Scientist: The target is the 3-isopropylmalate dehydratase small subunit.

Target sequence: MLRGRVIKLGDNIDTDQIYPGRYLPITEPVEMAGHAFEGIISDFLQRAKGSIIVAGKNFGCGSSREQAATALKWAGIVAVVAESFARIFFRNAINQGLPAIIGHHLDRINEGDELRIDLHLGKIEDLTTGESYPGDPLPDFLLAIIEAGGLIEKLKRSLGGG

Starting minibinder: MVEKIARVLQYIKEGYAGMYDDAYDVTRYVVNTLAKVFGARVESKTEAKPNDGVIYLRLYHDGKTYIIRIEVVKLPSGTWKIKRFTVRRLN

The structures and binding changes here are computed from modelled interfaces, not measured.

Is Y11R/D25Y predicted to be an upgrade over the starting design?

Colleague: No, it's a large downgrade. The binder's Tyr11 lies against target Phe141, Leu151, Lys154 and Leu155, while its Asp25 forms a salt bridge with target Arg91. The variant has no reliable pose. Putting charge into a greasy patch and removing a charge pair could both contribute.

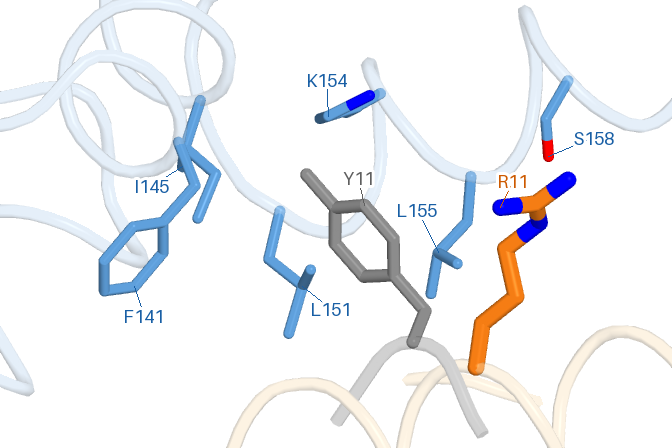
Y11R is shown near target Phe141, Leu151, Lys154 and Leu155, with the old side chain gray, the new one orange and target residues blue. Dashes in these pictures mark polar contacts in a single prediction; the text follows the consensus of the predictions, so the two can differ.

Scientist: Summarise the predicted binding consequence of K4E/F38I.

Colleague: Reduced binding. Binder position 4 still meets target Leu159, but Ile38 only grazes it, where the longer phenylalanine made good contact. Binder Val8 also loses target Leu155 and Leu159, so this hydrophobic edge seems to loosen.

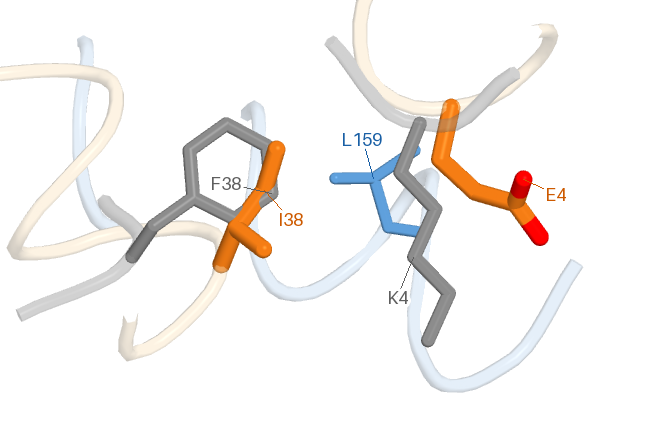
K4E and F38I are shown beside target Leu159.

Scientist: What should K4E/Y11L/M19I do to complex formation?

Colleague: It is predicted to be strongly disfavoured. The mutations replace the Tyr11 ring and binder Met19, which rests on target Phe90. With no dependable placement for the variant, I can't single out a cause.

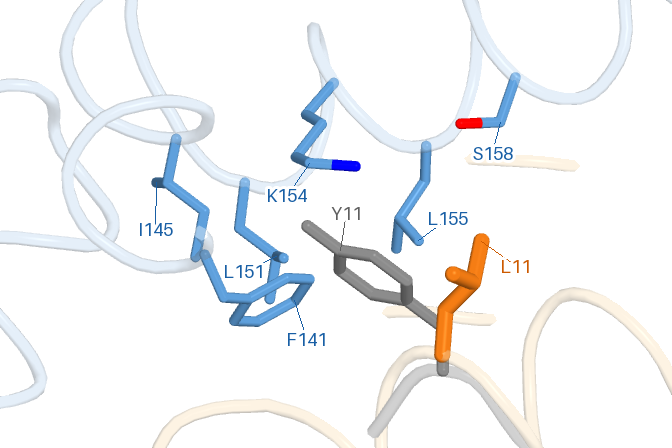
Y11L is shown with target Phe141, Ile145, Leu151 and Leu155.

Scientist: Is D25P/K36A an upgrade for predicted binding?

Colleague: No, it's a steep downgrade. Two salt bridges disappear: binder Asp25 to target Arg91, and binder Lys36 to target Glu66. Ala36 still reaches target Ile152, but Pro25 makes no lasting contact and may also distort the binder's second helix.

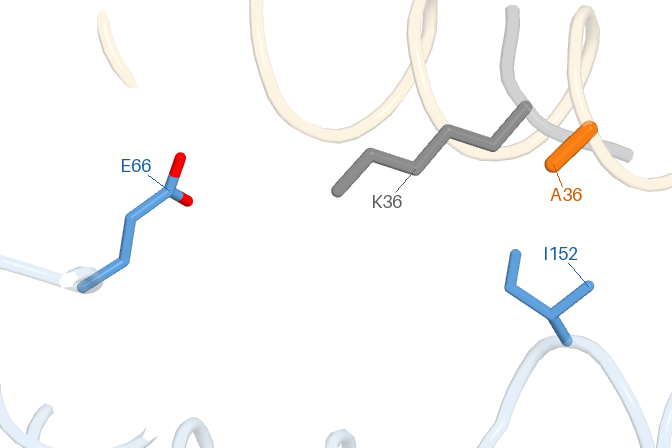
K36A is shown with target Glu66 and Ile152.

Scientist: How does I12L/N32D affect modelled binding?

Colleague: It enhances it, and this becomes the working design. Binder Leu12 brushes target Leu151, whereas isoleucine had no steady contact. Asp32, though, puts a negative charge near target Glu66, which would ordinarily repel it. The contacts don't readily explain the gain.

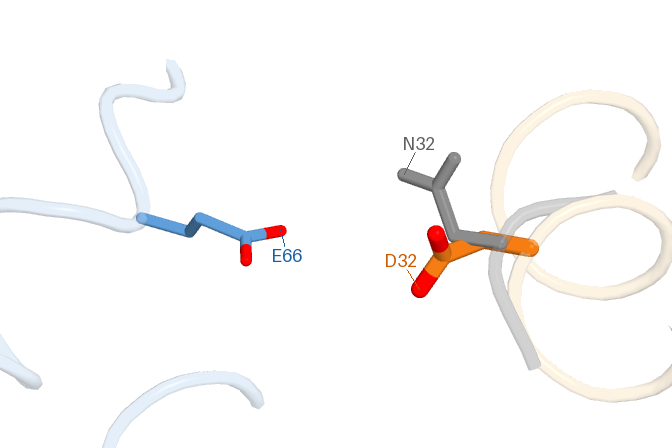
N32D is shown beside target Glu66.

Scientist: Predict the outcome of Y20Q/T33S/K36A.

Colleague: Complex formation is predicted to be disfavoured. Binder Gln20 scarcely reaches target Arg91, which the tyrosine lay against. Ser33 loses a faint contact with target Leu155, and Ala36 gives up the bridge to target Glu66. Gains elsewhere apparently don't compensate.

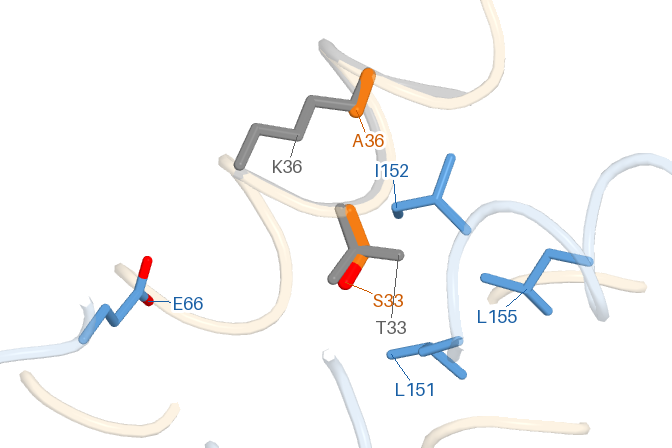
K36A and T33S are shown with target Glu66, Leu151, Ile152 and Leu155.

Scientist: Does V37R improve on the working design?

Colleague: No, it's a major predicted downgrade. Binder Val37 nestles against target Ile152 and Leu155. Arginine hydrogen-bonds to the backbone of target Leu155 and Gly162 and meets Lys156, but loses Ile152. The site seems to prefer a compact hydrophobic group to a long, charged one, despite the added hydrogen bonds.

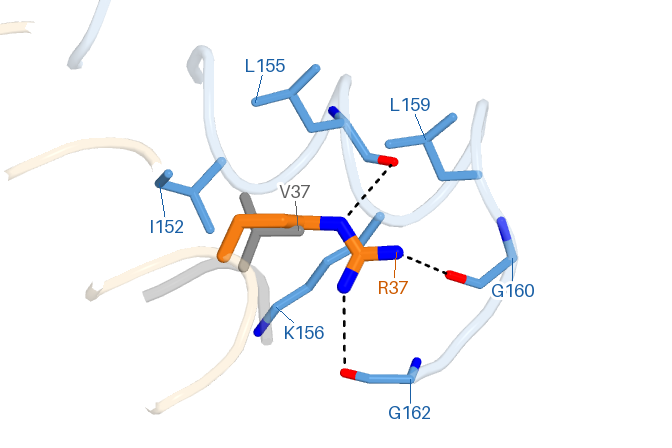
V37R is shown with target Ile152, Leu155, Lys156 and Gly162.

Scientist: What is the expected consequence of Y20W/D25G/F38I?

Colleague: Greatly reduced binding. Binder Gly25 cannot form the salt bridge to target Arg91, and Trp20 only skims that arginine. Ile38 again falls short of target Leu159. Both ends of the interface lose contacts, so the blame can't be divided.

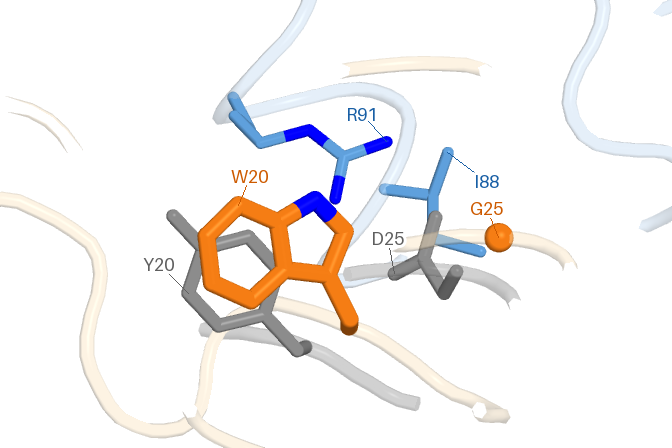
D25G and Y20W are shown with target Ile88 and Arg91.

Scientist: And complex formation with Y11H/L12K/D25L?

Colleague: It is predicted to be heavily disfavoured, with no trustworthy pose. The binder loses both the tyrosine covering the target's Phe141 patch and the charge partner for target Arg91, while gaining a lysine near target Leu151. Any of these could matter.

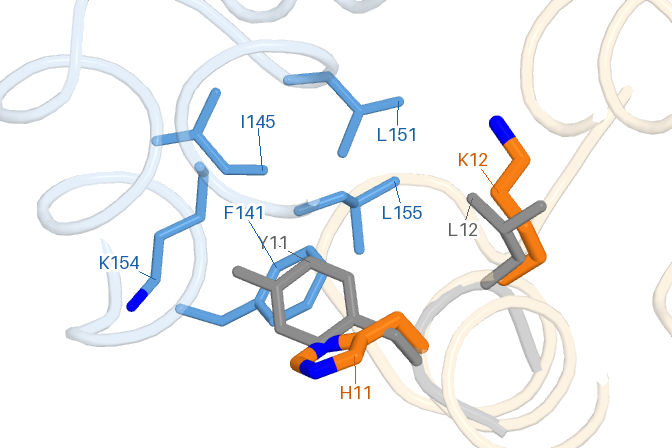
Y11H and L12K are laid onto the earlier design's pose, near target Phe141, Leu151 and Leu155.

Scientist: Is Y29F an upgrade?

Colleague: Yes, it's a predicted upgrade, and it joins the working design. The binder's ring keeps its contacts with target Arg91, Asn95 and Leu151, losing the hydroxyl's hydrogen bond to Asn95. Binder Tyr16, already hydrogen-bonded to Asn95, now packs against it too. Perhaps the hydroxyl wasn't repaying the cost of shedding its water.

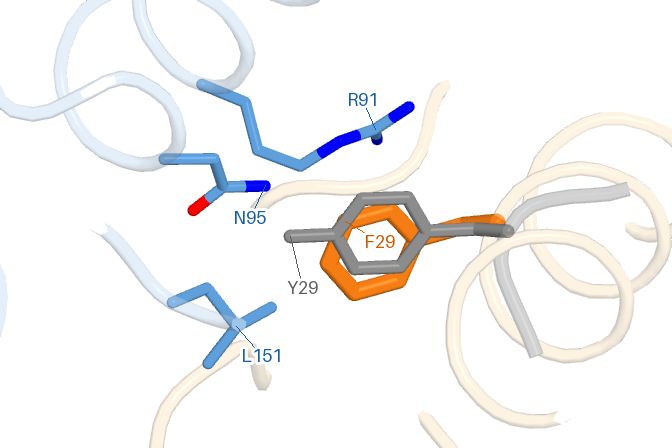
Y29F is shown with target Arg91, Asn95 and Leu151.

Scientist: Summarise what Y16D/F29L/K36P does.

Colleague: Predicted binding is reduced. Binder Tyr16 spans target Arg91, Asn95, Phe141, Ile145 and Leu151, whereas aspartate merely grazes Phe141. Leu29 covers less than the ring did, and Pro36 removes the bridge to target Glu66 while placing proline in a helix. All are plausible costs.

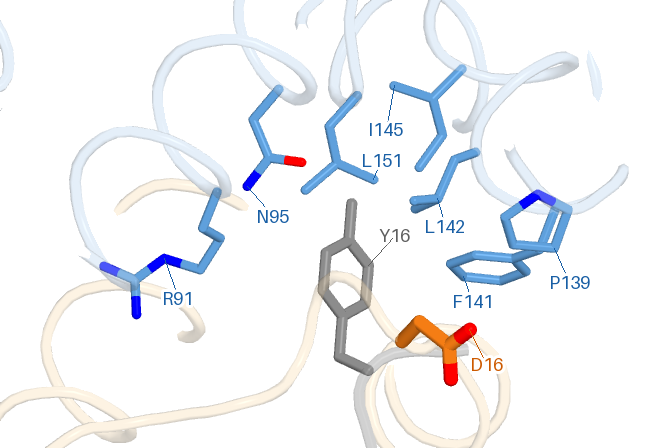
Y16D is shown with target Arg91, Asn95, Phe141, Ile145 and Leu151.

Scientist: What about Y11H alone?

Colleague: Complex formation is predicted to be disfavoured. Binder His11 retains target Phe141 and Leu155 but loses Ile145, Leu151 and Lys154. This isolates position 11, and suggests that a smaller, more polar ring covers the patch less well.

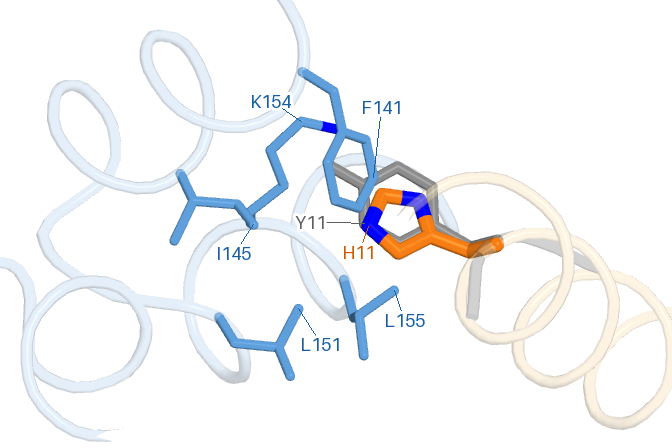
Y11H is shown with target Phe141, Ile145, Leu151, Lys154 and Leu155.

Scientist: Would D32N be an upgrade?

Colleague: No, it's a sideways move in the predictions, so the binder keeps Asp32. Asparagine removes the like charge near target Glu66 and hardly contacts it. That hints that Leu12 supplied the earlier gain, although the binder has since changed at position 29.

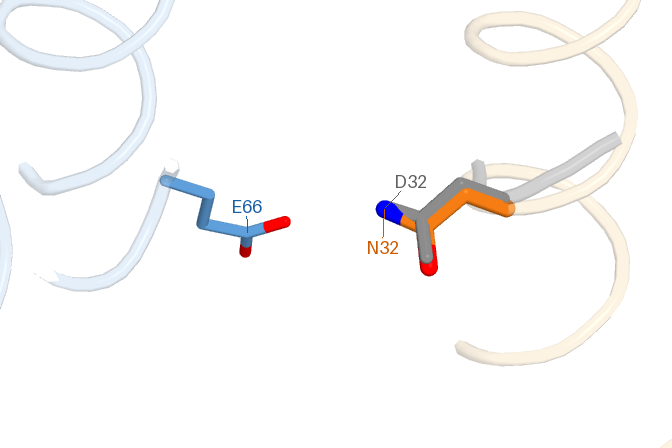
D32N is shown beside target Glu66.

Scientist: What does M19Y/Y20Q mean for binding?

Colleague: A sharp predicted reduction. Binder Met19 sits against target Phe90 and Arg91, and hydrogen-bonds to Arg91 through its backbone. Tyr19 loses that bond and makes only glancing contacts, while Gln20 has no stable contact. Binder Phe29 and Lys36 lose interactions too, suggesting the disturbance spreads beyond the loop.

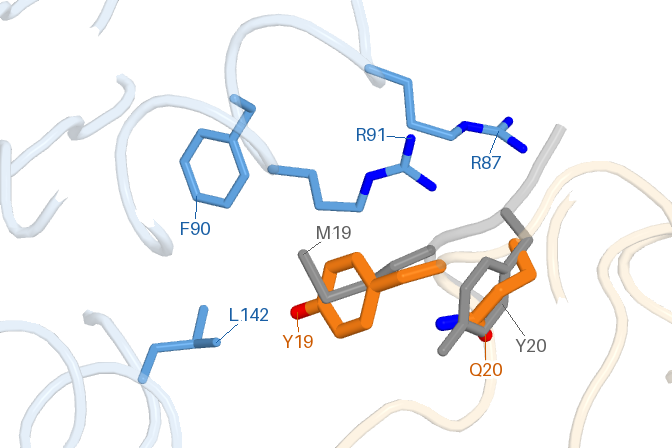
M19Y and Y20Q are shown with target Arg87, Phe90, Arg91 and Leu142.

Scientist: Predict the outcome of Y20F/D21N/T33V.

Colleague: Complex formation is predicted to be favoured, and all three enter the working design. Binder Phe20 settles against target Arg91, which tyrosine was by now only brushing. Asn21 trades a salt bridge with target Arg87 for a hydrogen bond and keeps target Ile88. Val33, with a methyl replacing threonine's hydroxyl, packs against target Ile152. Better nonpolar contact may explain the gain, but no mutation is isolated.

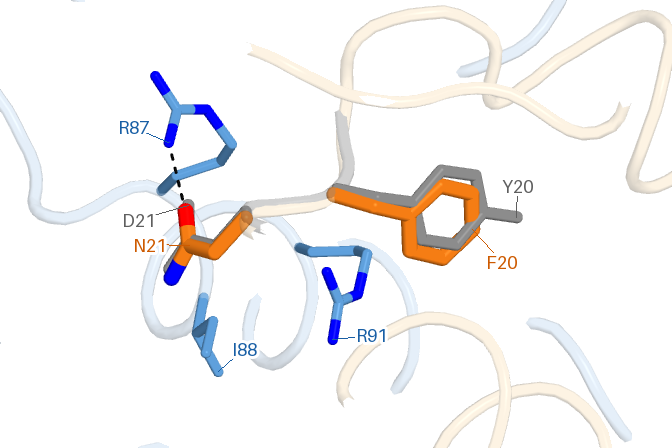
D21N and Y20F are shown with target Arg87, Ile88 and Arg91.

Scientist: Is L12K/G18E an upgrade over that?

Colleague: No, it's a large predicted downgrade, which the contacts don't explain. Binder position 12 still grazes target Leu151, and position 18 target Arg87. Lysine may be uncomfortable in nonpolar surroundings, or the loop may need glycine's flexibility.

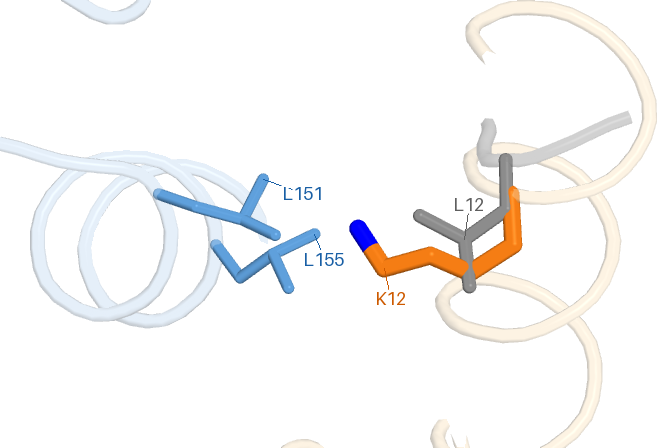
L12K is shown with target Leu151 and Leu155.

Scientist: Summarise the consequence of M19F/F20W.

Colleague: Predicted binding is essentially unaltered, so neither is kept. Binder Phe19 preserves methionine's contacts, including the backbone hydrogen bond, and adds target Leu142. Trp20 makes lighter contact with target Arg91, and binder Asp25 loses target Ile88. These changes may cancel. Evidently position 19 can accommodate a ring, so size alone is unlikely to explain the round with Tyr19.

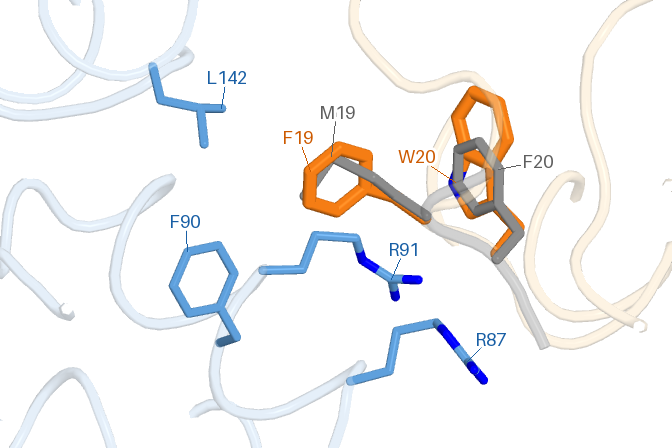
M19F and F20W are shown with target Arg87, Phe90, Arg91 and Leu142.

Scientist: What is the outlook for V8I/L12M?

Colleague: It is predicted to leave complex formation about unchanged, and isn't carried forward. Binder Ile8 meets target Leu155 and Leu159 just as valine does, and Met12 loses only a faint contact with target Leu151. Both positions seem to tolerate these hydrophobic swaps.

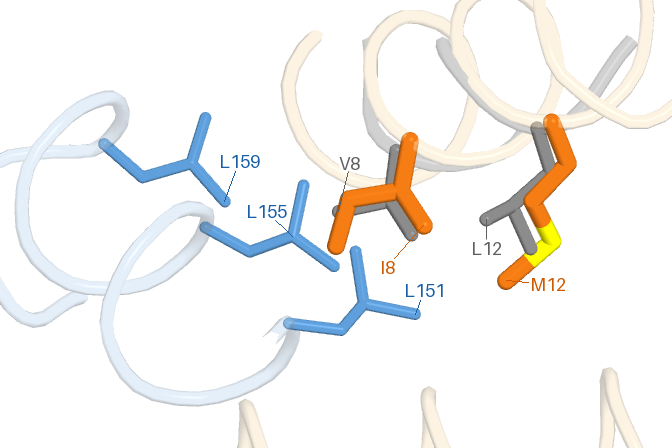
V8I and L12M are shown with target Leu151, Leu155 and Leu159.

Scientist: That was the last round. Which design comes out best?

Colleague: The one carrying I12L/Y20F/D21N/Y29F/N32D/T33V. It has a confidently modelled interface and is predicted to bind far better than the starting design.

Final sequence: MVEKIARVLQYLKEGYAGMFNDAYDVTRFVVDVLAKVFGARVESKTEAKPNDGVIYLRLYHDGKTYIIRIEVVKLPSGTWKIKRFTVRRLN

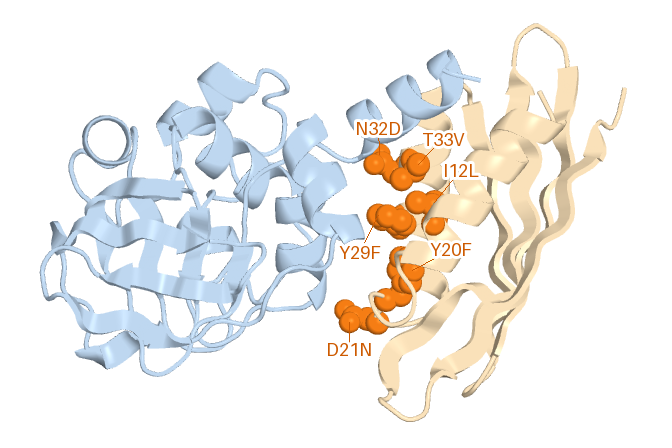
The final complex is shown with the target pale blue, the binder pale orange and side chains that differ from the start as orange spheres.

Scientist: So what does this target want from a binder?

Colleague: The predictions favour broad hydrophobic cover of target Phe141, Ile145, Leu151, Ile152, Leu155 and Leu159. On the binder, that means large aromatics at Tyr11, Tyr16 and Phe38, phenylalanine over tyrosine at 29, compact nonpolar residues at Val8, Val33 and Val37, and leucine or methionine at 12.

Around target Arg91, they favour methionine or phenylalanine at binder position 19 with its backbone hydrogen bond intact, a ring at 20, and Asp25 as charge partner. Binder Lys36 likewise pairs with target Glu66. Every variant losing either salt bridge fares worse, though always alongside other mutations. Neutral Asn21 suffices beside target Arg87, and binder position 32 accepts aspartate or asparagine.

The predictions argue against shrinking the binder's aromatic anchors, putting proline in its second helix, or introducing charge at positions 11, 12, 16 or 37. The evidence is clearest for Tyr11, Phe29 and Val37, where single mutations isolate the effect.